Mutating a minibinder against a peroxiredoxin

The target is a peroxiredoxin from Alphaproteobacteria.

Target sequence: MRIKTFFAGLALSGLTACASMPPTPPPAKERTDAMLTIITSADPETQLMALVLTRSAMEAGERPHILLCSAGGDLALKDAPASATAPLQPKGASPQGLLKMLMSGGVGVEVCAIYLPNRPFGAEALLDGVGVAKPEDMGARIAAPGETILSF

Starting binder sequence: DIYTRISDRIYNNAPDDADPIDFFEEILKEILEARKSVPRTVVDMNEYFRMFRERQERIEAAR

Here is the predicted structure of the unmutated complex.
């Protein structure tokens, strides 16, 4: 019924029939369903909630991408801290466990460009499928119209 | 203003026994609806998590 309400308003404005009709506003540009989840926290409950909400957004039709910065980058390590793999209530999921499930579901995952240069290891330490964000690509994504950015 | 609406929901409208997952899934729906009227939506979720925890602690302390 929302579409009908929009059109009803438009119809009322069209009754003045001079040779030039009032301009119809252009259709709103498609909003992107793109979402960026940025995880910086070392806290495993915060990390898990970020990933739960990202999954919920996917289920609502969003197309999320995950950016892992600072301590959040440790979620993407093959040899992650114990907090990343420890199960949490209520369902026994771990932050890295849910991250892997989201990647398997097609969610893009990258670490921040400055993550690896400040660590004693390189890209070989990252889980397969995890990329390294380029600053220019991430800048373009953050600037994209309609982007929803959630930081954790 | 999304900040004011979410803050009000946390402090004035959350049930005393709110499940954090269910509560923040409703907050997410509100954020996603609000983005339709603005060109970009940026949300610091840690601020809302901190507010929620403080409220729950006050409820527990008042029992």
């Amino acid at each position: 019924m929302r579409i009908k309400t929009f059109f009803a308003g438009l119809a009322l404005s069209g009754l003045t029939a001079c040779a030039s009709m009032p301009p119809t506003p252009p259709p709103a540009k498609e909003r992107t369903d793109a979402m960026l989840t940025i995880i910086t926290s070392a806290d495993p409950e915060t990390q898990l909630m970020a990933l739960v909400l990202t999954r919920s957004a996917m289920e609502a039709g969003e197309r999320p991408h995950i950016l892992l910065c600072s301590a959040g980058g440790d979620l993407a390590l093959k040899d992650a801290p114990a907090s990343a793999t420890a199960p949490l209530q209520p369902k026994g999921a771990s932050p890295q466990g849910l991250l892997k499930m989201l990647m398997s579901g097609g969610v893009g995952v990258e670490v921040c460009a400055i993550y690896l240069p400040n660590r004693p290891f390189g890209a070989e330490a990252l889980l397969d499928g995890v990329g390294v964000a380029k600053p220019e690509d991430m800048g373009a994504r953050i600037a994209a119209p309609g982007e929803t950015i959630l930081s954790f | 203003d999304i900040y004011t609406r979410i803050s009000d929901r946390i402090y004035n409208n959350a049930p005393d026994d709110a499940d954090p997952i269910d509560f923040f899934e409703e907050i997410l729906k509100e954020i996603l609806e609000a983005r339709k009227s603005v060109p970009r939506t940026v949300v610091d979720m840690n601020e809302y998590f901190r507010m929620f925890r403080e409220r729950q602690e006050r409820i527990e302390a008042a029992r």

Every structure and binding outcome described here comes from computation, not from experiment.

In the first round, what does F24R/I31V do to the binder's second helix, where F24 rests against target L53 and I31 against target L150? Predicted affinity falls sharply, and the starting design remains the baseline. The mutant cannot be placed reliably on the target, so its contacts are unknown. A charge facing a leucine and a smaller side chain at 31 could both weaken hydrophobic packing, but their effects cannot be separated.

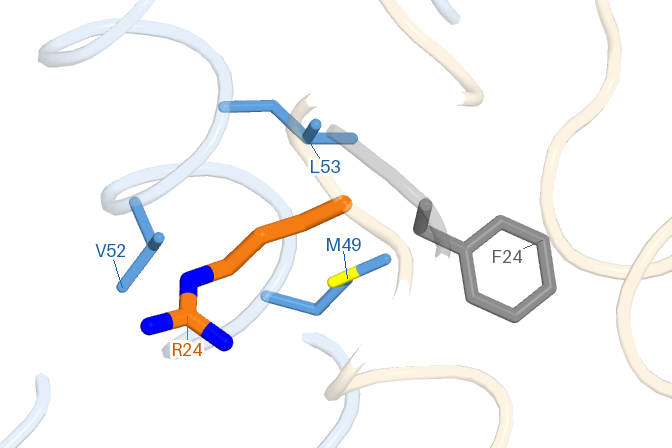
F24R near target M49, V52 and L53, with the old side chain in gray, the new one in orange and target residues in blue. Each close-up shows one of several predicted models, with close polar atoms joined by dashes; the text counts only contacts that most of the models share.

Binder E25 hydrogen-bonds to target S56, while binder F49, in the third helix, lies against target T46, M49 and F152. How does E25K/F49I fare? The predicted effect is positive, and both mutations enter the baseline. K25 only grazes target V52, L53 and S56, and I49 keeps target M49 and F152. Binder F24 now reaches target M49, and binder N46 gains a backbone hydrogen bond to target S151. The helices may settle better against the target, though neither mutation can be credited alone.

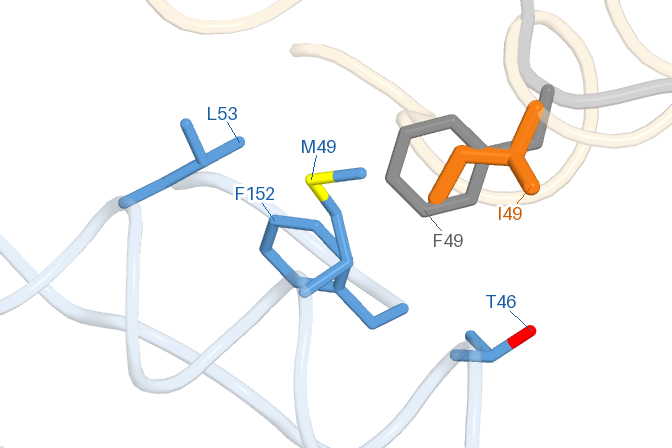
F49I with target T46, M49, L53 and F152.

What follows from I2L, at a first-helix position with no lasting target contact? Predicted affinity increases, and I2L is carried forward. L2 makes no lasting contact either, and binder I49 loses touch with target M49, so the contacts do not explain the gain.

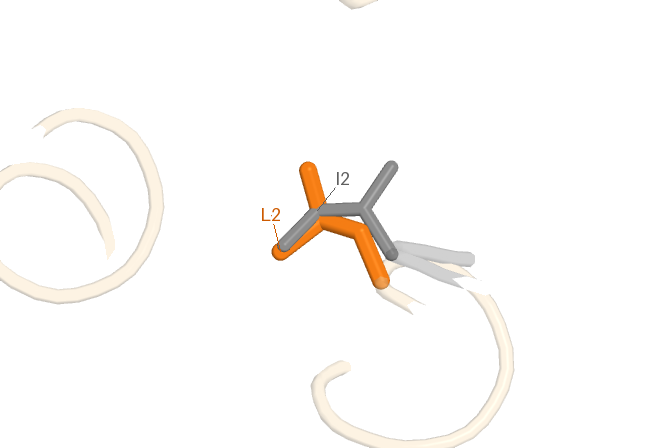
I2L, with no target residue close enough to draw.

On the binder's strand, V42 leans against target I149. Does V42N change anything? It is predicted to be neutral, and the baseline keeps valine. N42 still meets target I149, which suggests that this contact does not require a hydrophobic side chain.

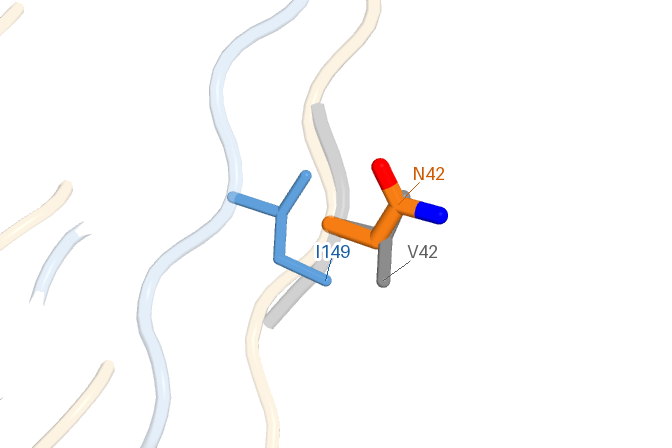
V42N beside target I149.

What about I21N, in the second helix, where isoleucine only brushes target M49, V52 and P90? Predicted affinity stays about level, so the baseline stands. N21 sits against target V52, binder I49 regains target M49, and binder R53 loses a salt bridge to target E45. So light an original contact probably leaves little to lose.

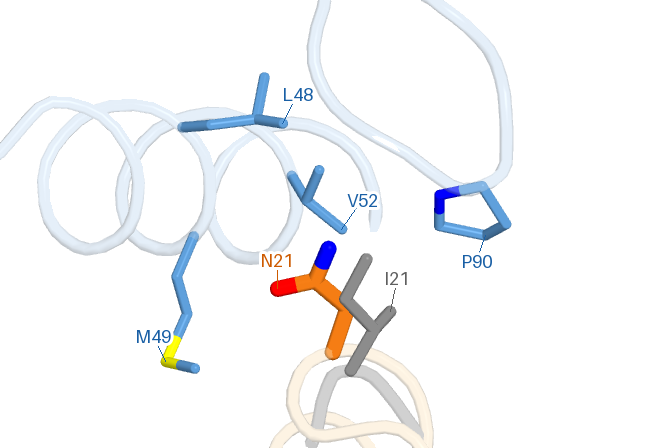
I21N with target L48, M49, V52 and P90.

Binder M45, in the third helix, nestles against target L150, S151 and F152 and shares a backbone hydrogen bond with that serine. What does M45W do? The mutant is predicted to bind more weakly and is set aside. W45 keeps the hydrogen bond and reaches target L53, but binder I31 loses target L150. The rigid indole may crowd a pocket that flexible methionine fits.

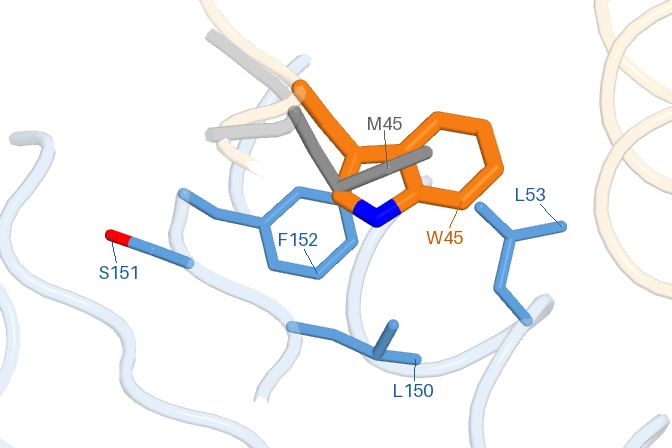
M45W among target L53, L150, S151 and F152.

Strand residue T41 of the binder makes a backbone hydrogen bond with target I149. How does T41M compare? It is predicted to be beneficial and joins the baseline. M41 preserves the bond and adds contact with target T148. Its longer side chain probably reinforces the strand pairing by covering more of the neighboring strand.

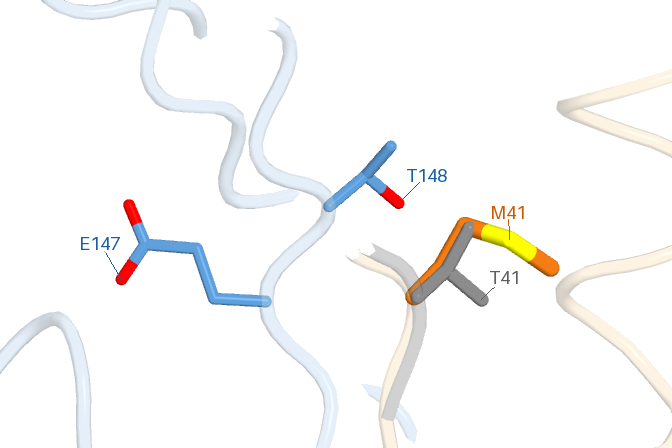
T41M beside target E147 and T148.

In the binder's second helix, L28 touches target L53, S56 and A57, and I31 touches target L150. What comes of L28V/I31P? The predicted effect is strongly negative, and neither mutation is kept. V28 trades its former partners for target L150, while the P31 backbone hydrogen-bonds to target T148. This suggests a displaced helix: valine has less reach than leucine, and proline lacks the amide hydrogen that helical bonding needs. Either could be responsible.

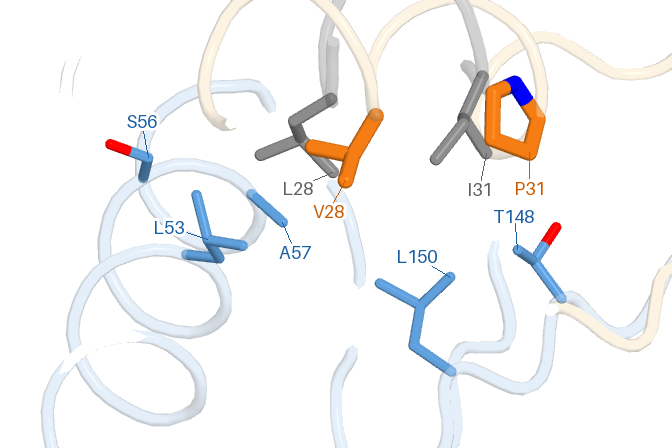
L28V/I31P with target L53, S56, A57, T148 and L150.

Binder V43 pairs its strand backbone with target I149 and S151 and sets its side chain against target L150. What happens with V43Y? Predicted affinity decreases steeply, so valine stays. Y43 retains the pairing and the leucine contact and also meets target T148, which binder M41 no longer touches. The ring may be too bulky here, displacing the methionine.

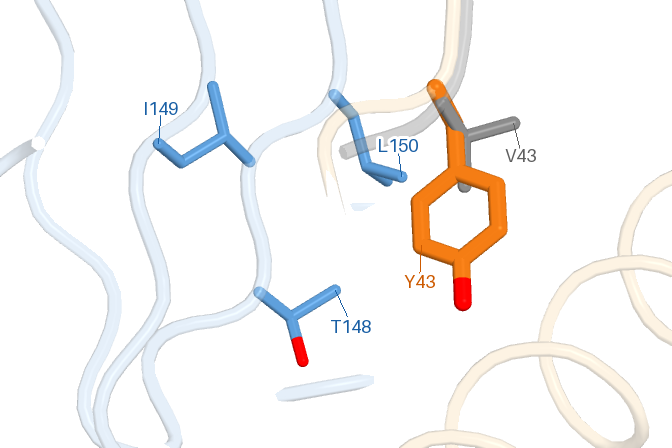
V43Y with target T148, I149 and L150.

What is the effect of L32K/I49G, given that L32 in the binder's second helix contacts target E62, and I49 in its third contacts target F152? This design is predicted to bind far more weakly and is dropped. K32 forms a salt bridge with target E62, but G49 has no stable contact. Binder L28 also loses target S56, and binder M41 loses target T148. Lost packing, perhaps with glycine loosening the helix, seems to outweigh the new charge pair.

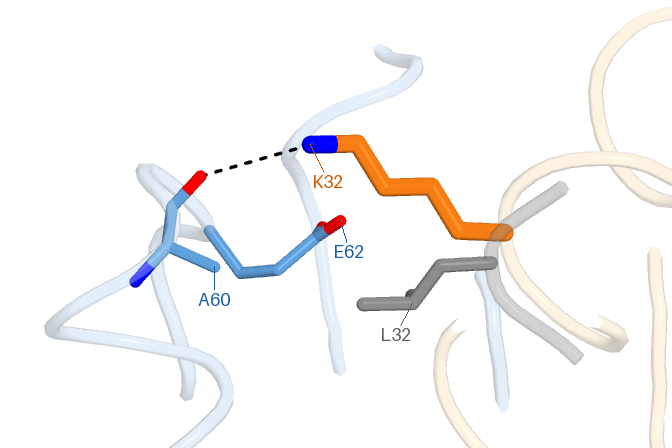
L32K near target A60 and E62.

Returning to the binder strand, where V42 adjoins target I149, how does V42I perform? Predicted affinity is essentially unchanged, as is the baseline. I42 has the same partner. With valine, asparagine and isoleucine performing alike, this side chain appears to matter little.

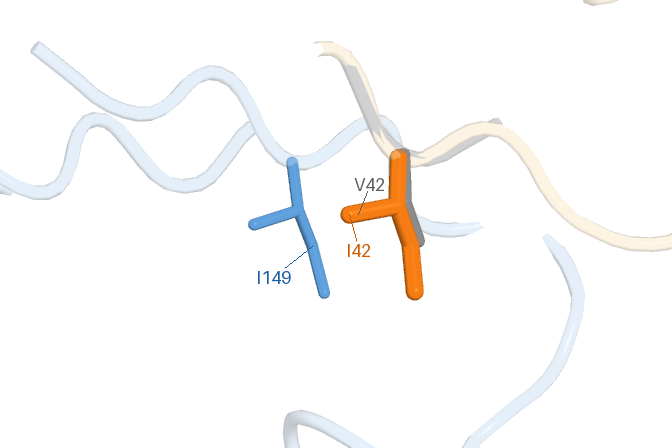
V42I beside target I149.

Does side-chain shape matter at binder L28, which spans target L53, S56 and A57, when L28I swaps in an isomer? The mutation is predicted to be deleterious, and leucine stays. I28 holds only target L53. Branching next to the backbone probably keeps it from the other partners, consistent with their loss when valine occupies this position.

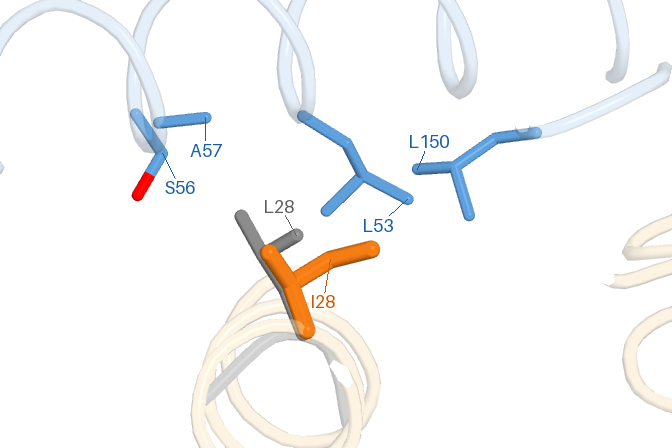
L28I with target L53, S56, A57 and L150.

In the binder's third helix, N46 lies beside target F152. What does N46S bring? The predicted effect is neutral, and the mutation is not adopted. S46 still touches that ring and makes a backbone hydrogen bond with target S151, so a smaller polar residue apparently serves about as well.

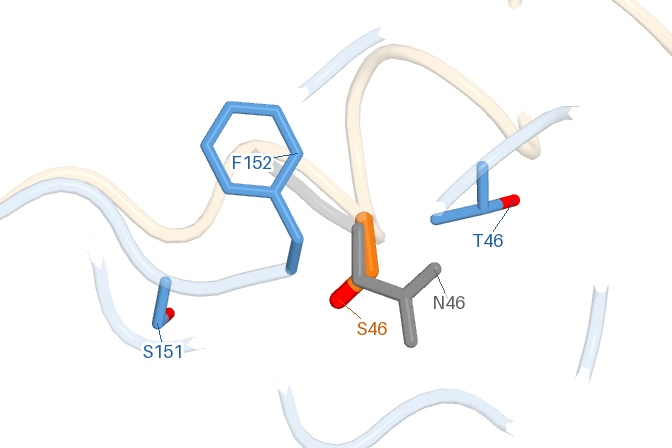
N46S with target T46, S151 and F152.

How does L32K behave alone, replacing the leucine that rests against target E62? Predicted affinity falls, and the baseline holds. K32 touches the glutamate without a salt bridge, and once more binder L28 loses target S56 and binder M41 loses target T148. Leucine probably supports the packing around it. The drop is smaller than in the L32K/I49G round, suggesting that I49G does additional harm there.

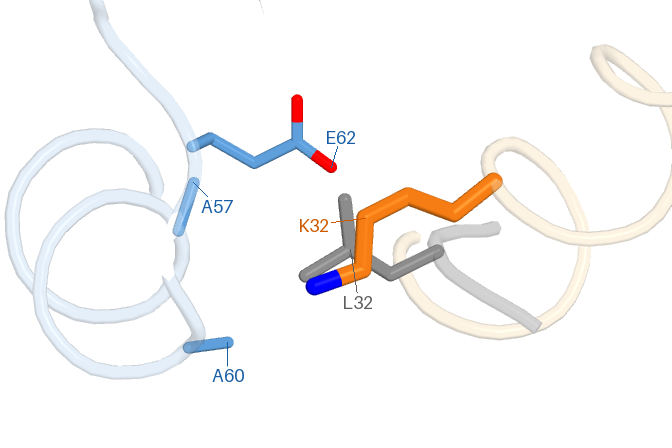
L32K with target A57, A60 and E62.

Binder K36, in the second helix, skims target R31, while binder M41 covers target T148 and bonds to the backbone of target I149. What results from K36R/M41T? The predicted effect is negative, so both mutations are discarded. R36 remains at the fringe of target R31. T41 makes backbone hydrogen bonds with target E147 and I149 but gives up target T148. Since T41M alone is predicted to help, its reversal is the likelier cause.

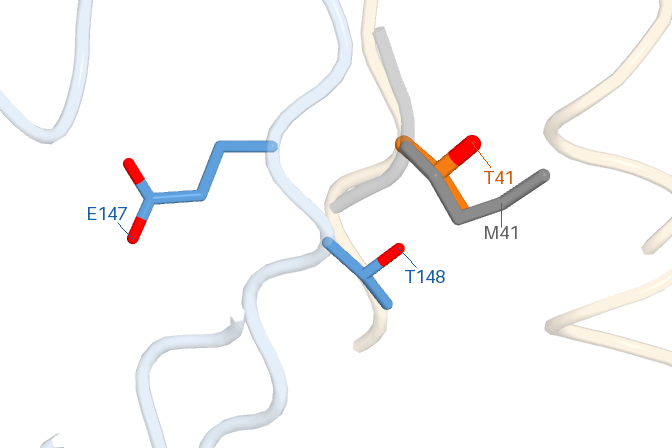
M41T beside target E147 and T148.

In the current baseline, binder I21 contacts target M49. Where does I21M lead? Predicted affinity holds roughly steady, and isoleucine is retained. M21 spreads over target L48, M49 and V52. Together with I21N, this suggests a tolerant position where extra contact adds little.

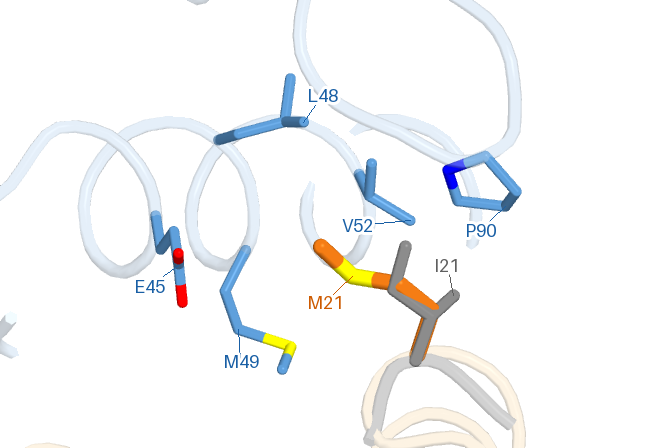
I21M with target E45, L48, M49, V52 and P90.

The best design overall carries I2L/E25K/T41M/F49I. It is predicted to bind much more tightly than the starting binder, and its interface is modelled with confidence.

Final binder sequence: DLYTRISDRIYNNAPDDADPIDFFKEILKEILEARKSVPRMVVDMNEYIRMFRERQERIEAAR

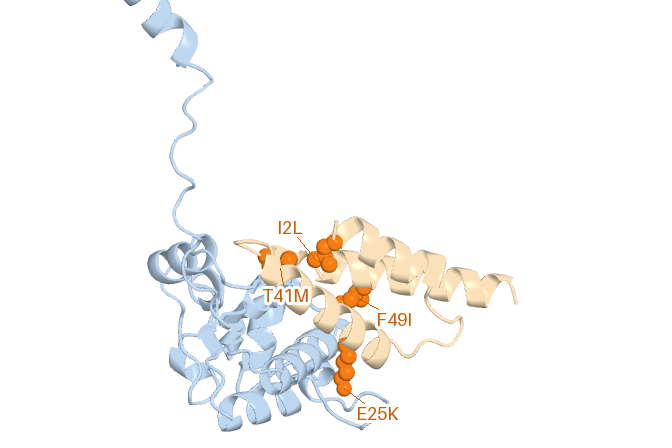
The final complex, with the target in pale blue, the binder in pale orange and side chains that differ from the start as orange spheres.

Against this target, the predictions favor a binder strand that pairs with the backbone of target I149 and S151 through positions 41 and 43. Methionine at 41 adds contact with target T148, and compact valine at 43 suits target L150. Hydrophobic helix residues flank the strand: binder F24 meets target M49 and L53, binder L28 spans target L53, S56 and A57, binder I31 and M45 share target L150, and binder I49 meets target F152. The evidence for positions 24, 31 and 49 comes only from paired mutations. The model also shows salt bridges from binder R35 to target E62 and from binder R53 to target D43 and E45, though neither arginine is mutated in any round.

Binder positions 21, 42 and 46 tolerate the substitutions tried, and leucine is favored at 2 for no evident reason. The predictions disfavor bulky aromatics at 43 and 45, branching next to the backbone at 28, and lysine at 32 despite the nearby target glutamate. With less certainty, they also argue against arginine at 24, proline at 31 and glycine at 49.